# Mutating a nanobody against an EthD domain-containing protein

The target is a bacterial EthD domain-containing protein: MFKVMSFLTKKDGMDTREFINYYENNHVPLIASIAPVPDGYKRNYIIKDNIQGEVGDYDVITEMTFSNREAYETWVAKMYAPDTGVIEDESRFLDRSKTKPHFIEEYKTDK

The starting nanobody, numbered sequentially like the target, is: DVQLVESGGGLVQPGGSLRLSCAASGFIDRIYIMSWFRQAPGKEREFIGAILWSKGSAYYADSEKGRFTISRDNSKNTLYLQMNSLRPEDTAVYYCAALERDPDSGFIRYSYWGQGTLVTVSS

A model of the two together, with the target as the first chain:
């Protein structure tokens, strides 16, 4: 199991509902049209409630689960090939300068 | 500004072998993954496989069943595709591509495409 969490920031001037609508209705379908959707492909939109002080720079944590690192890197190679339009599409709704993928070792408590 | 130049294409008989090269130049320090694709006449471009540049680990499309081998020569900044047991359906223009990653953010910053090299498999 290989889990990746990407911390993403919306494009300047885009409101939150516009951002969510674009990601869910334009970007996700584009991704699905290029390669099989990764297991556990989830967008976790951050609720910006200022109860705990300053809110961070990111707007969504996108998680993806792959069988192994090689599956992830194969998927990246397909997804970001020059003719897929993914880089261009990301530029329409993301600040691509503020994206950072993190490889996750997940621990959970079973009931 | 990474430039990619493919070479080694040509006419080959069924069952034959061919080795393609892709020479990378320019600002190559940030190359993350290099890949091979092909496009047969009238068909969509098809992923063949990729190599993680820093480690040299290669991965292949599920449809590729061991006839093709991807490798690199780090001293020459060159990607290779060794093709064995070639068949007429392997006739295509073969392209290499490179993914540049921003070292600070880890995001794919740019992707680059070569001009292609033609492989014709015919008796």
């Amino acid at each position: 199991m290989f889990k990746v969490m990407s911390f993403l920031t919306k494009k300047d001037g885009m409101d939150t509902r516009e951002f969510i609508n674009y990601y869910e209705n334009n970007h996700v379908p584009l991704i699905a049209s290029i390669a099989p959707v990764p297991d556990g492909y989830k967008r976790n939109y951050i609720i910006k409630d200022n109860i705990q002080g300053e809110v961070g720079d990111y707007d969504v944590i996108t998680e993806m689960t792959f069988s192994n690192r090689e599956a992830y890197e194969t998927w990246v190679a397909k997804m970001y090939a020059p003719d897929t339009g993914v880089i261009e599409d990301e530029s329409r709704f993301l600040d691509r300068s503020k994206t950072k993928p993190h490889f996750i070792e997940e621990y959970k408590t079973d009931k | 500004d990474v430039q990619l130049v493919e070479s080694g294409g040509g006419l080959v008989q069924p069952g034959g072998s061919l080795r393609l090269s892709c020479a990378a130049s320019g600002f190559i320090d940030r190359i993350y993954i290099m890949s091979w694709f092909r496009q047969a006449p009238g068909k969509e471009r098809e992923f063949i496989g990729a190599i993680l540049w820093s480690k040299g680990s290669a991965y292949y499309a599920d449809s590729e069943k061991g006839r093709f081998t991807i490798s690199r020569d780090n001293s020459k900044n060159t990607l290779y595709l060794q093709m064995n047991s070639l068949r007429p359906e392997d006739t295509a223009v073969y392209y290499c591509a490179a993914l540049e990653r921003d070292p600070d953010s880890g995001f794919i910053r740019y992707s680059y495409w070569g001009q292609g090299t033609l492989v014709t498999v015919s008796s």

All structures and binding outcomes here are predictions from modelled complexes, not measurements.

1. Where does the Y32->R variant land relative to the starting design? Far below it, by prediction. The binder's Y32, in CDR1, hydrogen-bonds to E73 on a target helix. Arginine might seem a natural partner for that glutamate, yet the variant has no reliable modelled pose. Perhaps a long, flexible cation cannot stand in for a rigid aromatic ring here. The start remains the parent sequence, the best design so far, on which each round builds.

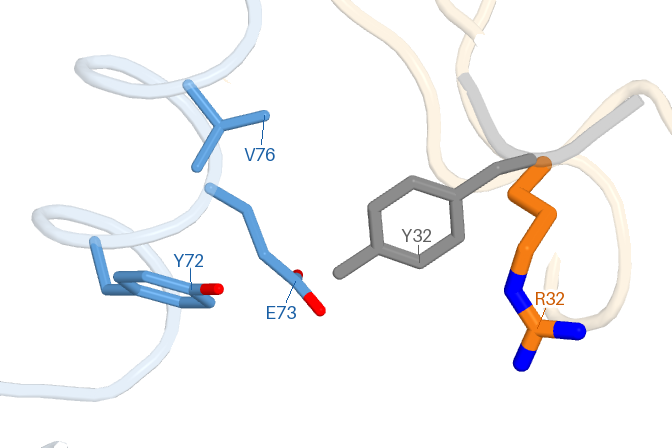
Y32->R is laid onto the earlier pose, with the old side chain gray, the new one orange and target Y72, E73 and V76 blue. Each close-up shows one of several predicted models, with close polar atoms joined by dashes; some don't hold up in repeat predictions, and the text doesn't count them.

2. In which direction does L99->F/Y112->A push binding? Sharply downward, in the prediction. In the binder's CDR3, L99 rests against target V76 and Y80, while Y112 only grazes target P82. The variant cannot be placed with any certainty. Phenylalanine may crowd a hydrophobic patch that leucine fits, or alanine may leave the loop unsupported, and this round cannot separate the two. Neither mutation is kept.

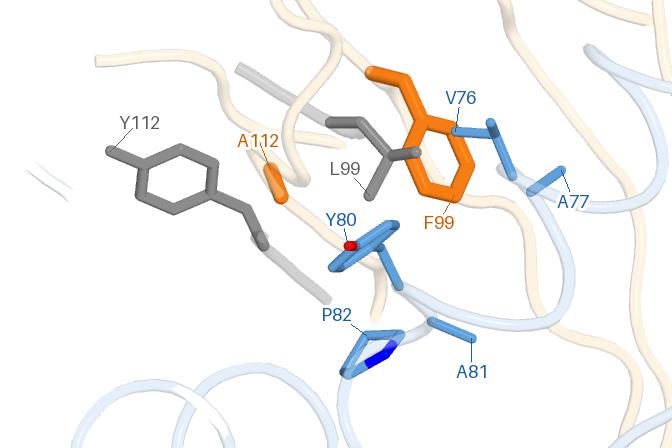
L99->F/Y112->A is shown with target V76, A77, Y80, A81 and P82.

3. How would S105->T/R109->K change the interaction with the target? It is predicted to strengthen it. In CDR3, S105 lies against target T99, and threonine, with its extra methyl group, reaches target S97 as well. K109 stays peripheral, as the arginine was, brushing target R96 and now I87. Elsewhere, binder W113 gains a hydrogen bond to target D83, while binder A97 leaves target P82. Fuller packing may help, though either mutation could be responsible. Both enter the parent sequence.

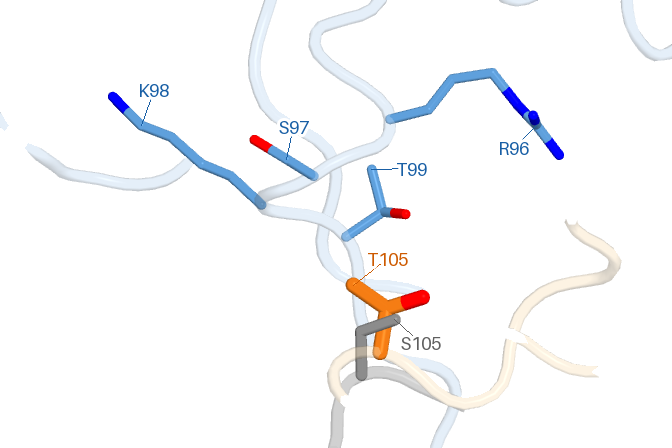
S105->T is shown beside target R96, S97, K98 and T99.

4. What happens to binding in the F107->Y/I108->V variant? It is predicted to fall steeply. At CDR3 position 107, tyrosine trades contact with target P101 for R96 and adds a hydrogen bond to T99. The shorter V108 still meets target Y80, but loses V76 and the backbone hydrogen bond to R96. Binder Y110 gains contacts, while binder I33, F47 and L99 each lose one along the target helix. The losses seem to outweigh the gains, and the parent sequence stays.

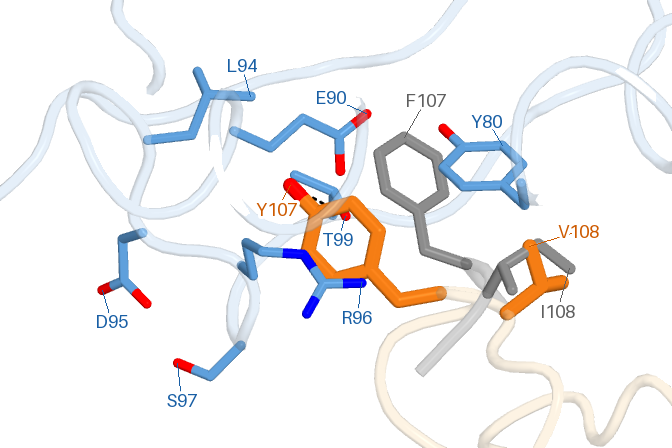
F107->Y/I108->V appears among target residues including Y80, E90, R96 and T99.

5. So if I introduce F107->W/Y110->G, does binding go down? No, predicted binding goes up. Binder F107 lies against target T99 and P101. Tryptophan keeps both, extends to target Y80 and hydrogen-bonds to E90, as its larger ring system and NH group allow. Binder position 110 only skims target I87, before and after. The contacts point toward the tryptophan, but glycine could also help the loop settle. Both mutations are carried forward.

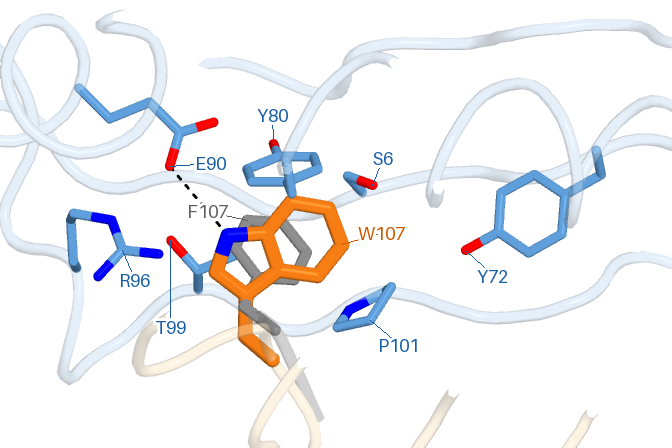
F107->W appears among target residues including Y80, E90, T99 and P101.

6. Where does S35->K/L99->V land relative to the parent sequence? Far below it, as computed. S35 in CDR1 makes slight contact with target A77, and binder L99 covers target V76 and Y80. No dependable pose emerges for the variant, so any explanation is tentative. Lysine may force a charge into a tight space, and valine may be too short to reach the hydrophobic patch. Both are dropped.

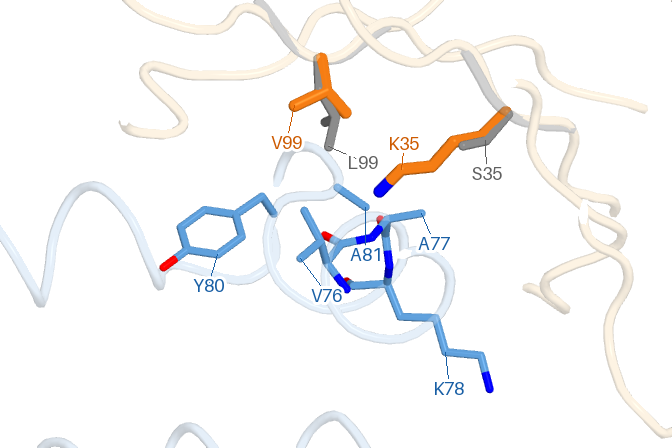
S35->K/L99->V is laid onto the earlier pose, near target V76, A77, K78, Y80 and A81.

7. In which direction does I33->R/T105->L push binding? Strongly downward, the prediction says. I33 in CDR1 lightly touches target E73, V76 and A77. Arginine forms a salt bridge with E73, but also approaches the target's positively charged R69. Binder L105 exchanges packing against target S97 for a backbone hydrogen bond to R96. The pose shifts, moving framework F47 from target T74, A77 and K78 to E70 and E73. That displacement may cost more than the new bonds repay, and neither mutation is kept.

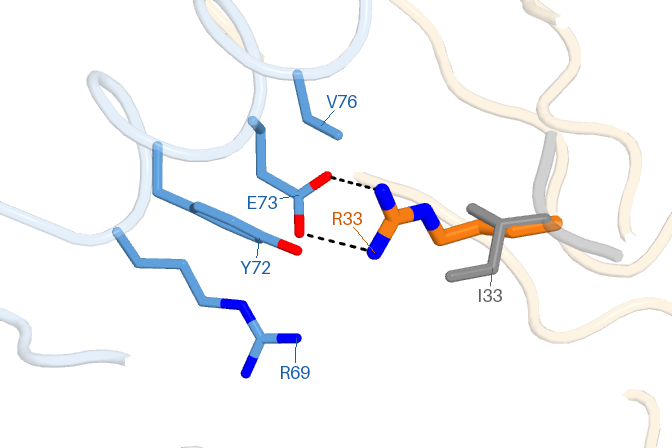
I33->R is shown with target R69, Y72, E73 and V76, with the old binder laid onto the new pose.

8. How would Y59->Q/Y112->R change the interaction? It likely wouldn't, as the two designs are predicted to bind about equally. Y59 in CDR2 spreads across target E70, E73 and T74. Glutamine keeps E70 and hydrogen-bonds to E73, perhaps making up for the missing ring. Binder position 112 stays at the fringe of target P82. Binder I33 and A97 gain packing, while binder W113 loses its hydrogen bond to the P82 backbone. The parent sequence is unchanged.

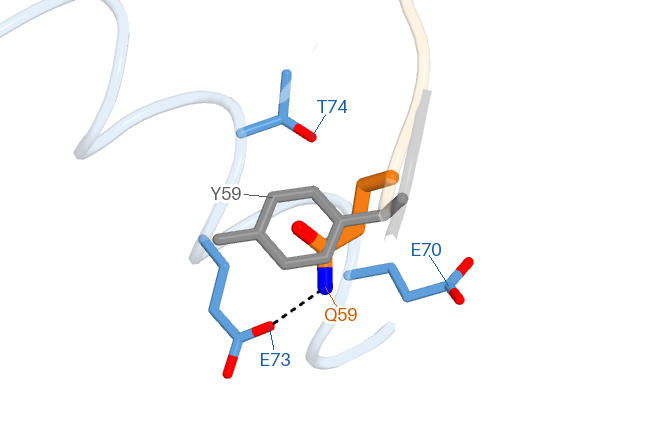
Y59->Q is shown with target E70, E73 and T74.

9. What happens to binding in the Y32->F/G110->M variant? It is expected to go down. In this parent sequence, binder Y32 only brushes target Y72 and V76, and phenylalanine retains just the touch on V76. Binder M110, like glycine, hardly meets target I87. These small differences do not explain the decline, although the lost hydroxyl or reduced loop flexibility might matter. The pair is set aside.

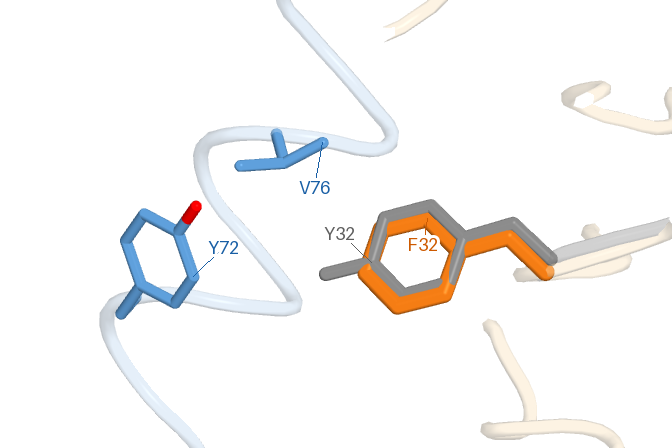
Y32->F is shown beside target Y72 and V76.

10. So if I introduce G110->L/S111->L, does binding go down? Yes, predicted binding drops a long way. S111 in CDR3 hydrogen-bonds to the backbone of target Y80 and sits against P82. Leucine touches target Y80, P82 and I87, but its side chain cannot make that bond, and binder L110 finds no lasting partner. Binder W113 also loses its hydrogen bonds to target P82 and D83, and binder W107 leaves Y80. Added grease seems a poor substitute for these polar links. Neither mutation is retained.

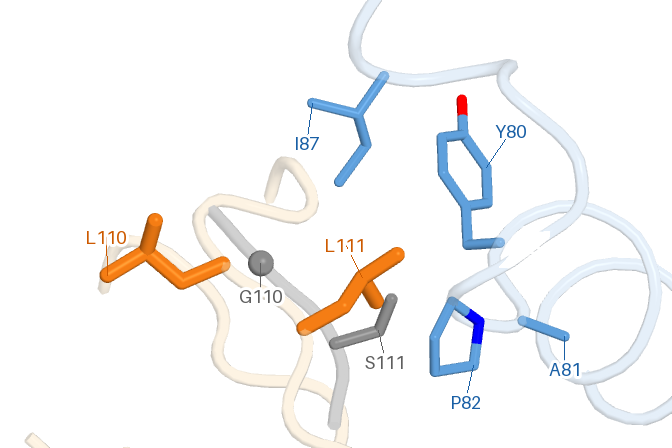
G110->L/S111->L is shown with target Y80, A81, P82 and I87.

11. Where does K109->R/G110->A land relative to the parent sequence? About on par, by prediction. Binder position 109 stays positively charged and in glancing contact with target I87 and R96. Alanine adds only a methyl group at 110, which still just skims I87. Modest changes at the rim of the interface appear to be tolerated, but with no gain the parent sequence stands.

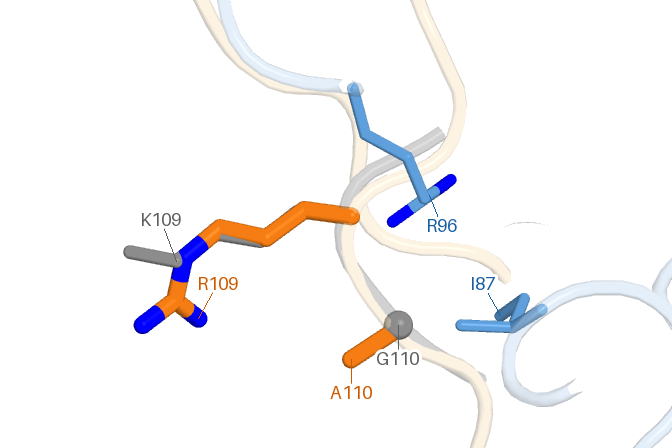
K109->R/G110->A is shown near target I87 and R96.

12. In which direction does I33->P push binding? Far downward, as modelled. Where isoleucine lightly touches target E73, V76 and A77, proline presses against A77. In CDR2, L52 and W53 pick up contacts with target E70 and E73 respectively, but binder F47 loses A77 and binder Y59 loses E73. Proline restricts the backbone and lacks an amide hydrogen, so it may distort CDR1 and unsettle its neighbours. It is not carried forward.

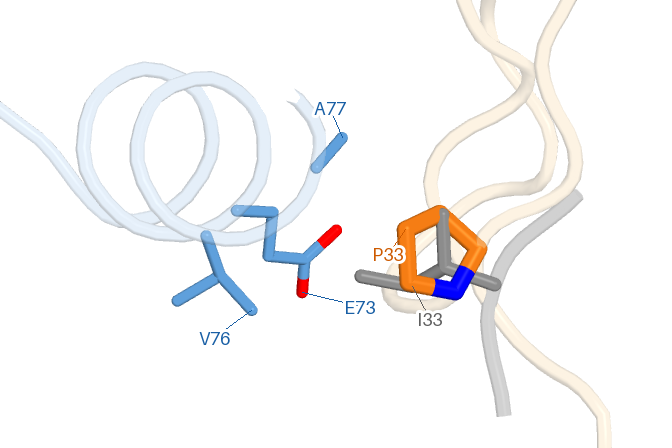
I33->P is shown with target E73, V76 and A77.

13. How would W107->K change the interaction? It would weaken it, according to the prediction. The binder's tryptophan spans target Y80, T99 and P101 and hydrogen-bonds to E90. Lysine gives all of that up, lying along target R96 and bonding to its backbone, with no salt bridge to E90. Because this mutation comes alone, it offers cleaner evidence that the site prefers a broad ring to a slender, charged chain. W107 stays.

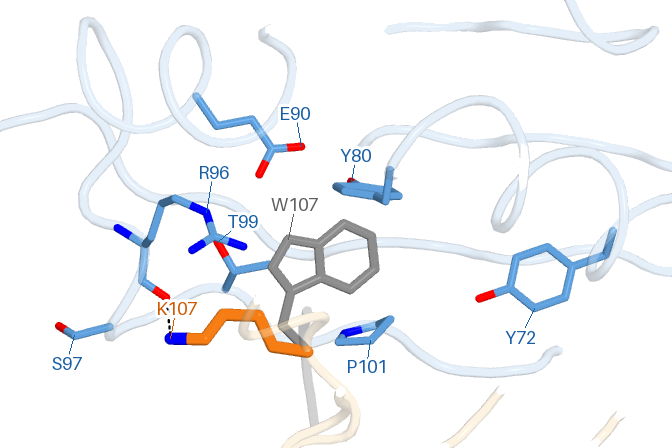
W107->K appears among target residues including Y80, E90, R96, T99 and P101.

14. What happens to binding in the I33->N variant? It is predicted to go up. Of isoleucine's faint contacts with target E73, V76 and A77, asparagine keeps only the last. The gain appears next door, where binder Y32 again hydrogen-bonds to E73. A compact, neutral, polar residue may let CDR1 position that tyrosine, without arginine's length and charge or proline's constraint. N33 joins the parent sequence.

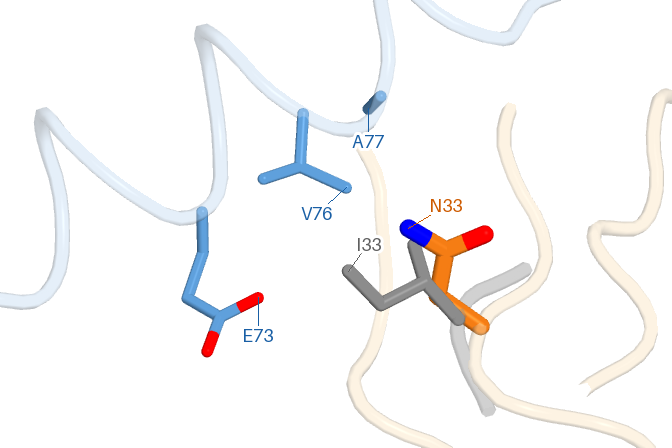
I33->N is shown with target E73, V76 and A77.

15. So if I introduce Y59->K/S111->Y, does binding go down? Yes, it drops heavily in the prediction. Binder K59 keeps target E70 but loses E73 and T74, forming no salt bridge despite the nearby acids. Binder Y111 lies against target A81 and P82 but forfeits serine's hydrogen bond to the Y80 backbone. Binder Y32 and W113 each lose a hydrogen bond too, and binder L99 leaves target V76. As in round 10, bulk at 111 is a suspect, though never tested alone. Both mutations are dropped.

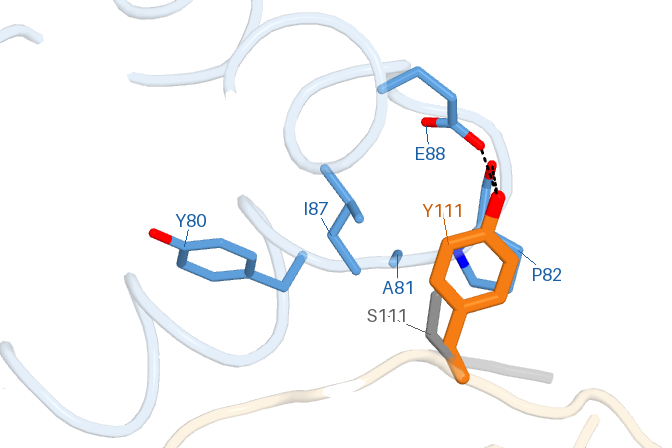
S111->Y is shown with target Y80, A81, P82, I87 and E88.

16. Where does K109->R alone land relative to the parent sequence? Roughly level with it, as computed. Either side chain only grazes target I87 and R96, so there is little to gain or lose. This agrees with round 11 and suggests that S105->T mattered more in round 3, although the surrounding sequence has since changed. K109 remains.

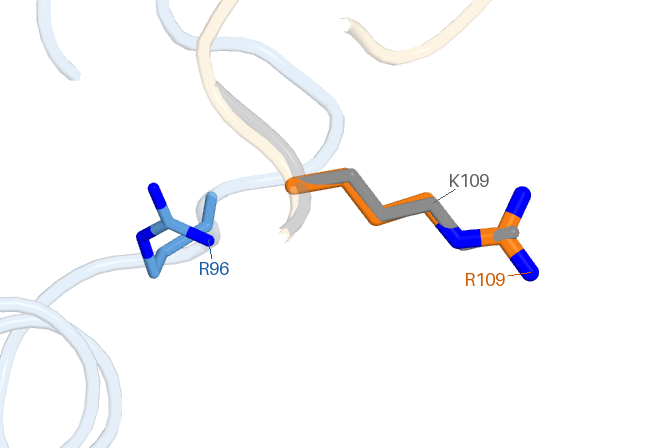
K109->R is shown beside target R96.

17. In which direction does W107->Y/I108->P push binding? Nowhere much; it is predicted to stay put. Binder Y107 keeps target T99 and P101, adds packing with E90 and R96, and hydrogen-bonds to Y80 and E90. Binder P108 preserves isoleucine's contact with Y80 and its backbone hydrogen bond to R96. Binder A97 gains target P82 as binder L99 loses target V76. Tyrosine is tolerated here, so the trouble in round 4 may have involved valine and the lost backbone bond. The parent sequence is retained.

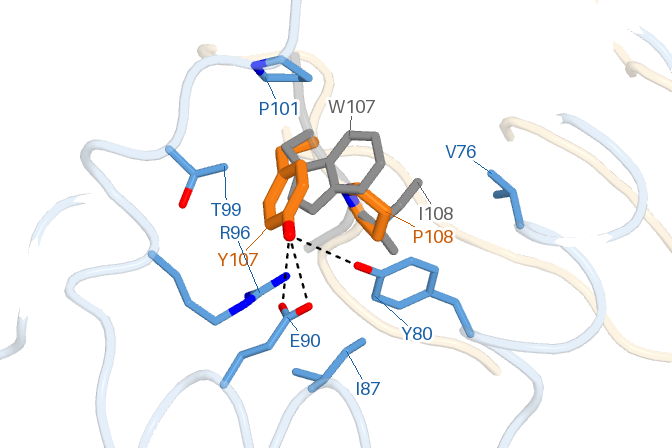
W107->Y/I108->P appears among target residues including Y80, E90, R96, T99 and P101.

The best design overall comes from round 14. It carries I33->N/S105->T/F107->W/R109->K/Y110->G and is predicted to bind far better than the start, with a confidently modelled interface.

Its sequence is: DVQLVESGGGLVQPGGSLRLSCAASGFIDRIYNMSWFRQAPGKEREFIGAILWSKGSAYYADSEKGRFTISRDNSKNTLYLQMNSLRPEDTAVYYCAALERDPDTGWIKGSYWGQGTLVTVSS

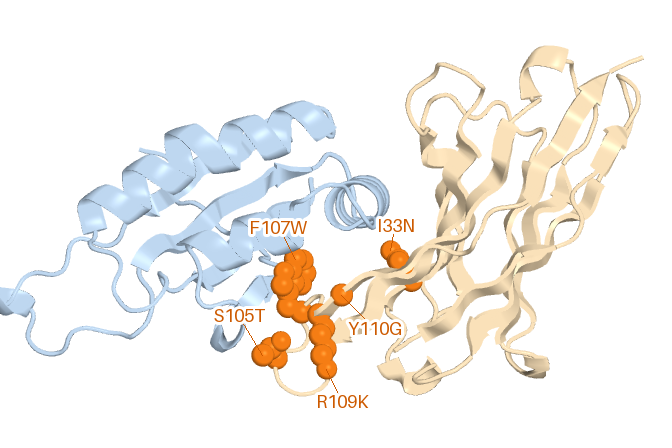
The whole final complex shows the target in pale blue and the binder in pale orange, with side chains that differ from the start as orange spheres.

So what does this target want from a binder? Along the target's helical face from E70 to Y80, the predictions favor aromatic and aliphatic cover from binder F47, L52, Y59 and L99, with binder Y32 hydrogen-bonding to target E73. Glutamine appears acceptable at binder position 59, and asparagine does best of the residues tried at 33. At the target's A81 to D83 loop, they favor the framework rings F37 and W113, alongside a small hydrogen-bonding serine at binder position 111. Toward target R96 to P101, they favor threonine at binder position 105, an aromatic ring at 107, and a residue at 108 that meets target Y80 while keeping the backbone bond to R96.

Binder positions 109, 110 and 112 contribute little direct contact and accept some substitutions. The predictions argue against arginine at 32, proline at 33 and lysine at 107. Less certainly, because the mutations come in pairs, they also disfavor arginine at 33, lysine at 35 or 59, resizing L99, valine at 108 and bulky side chains at 111.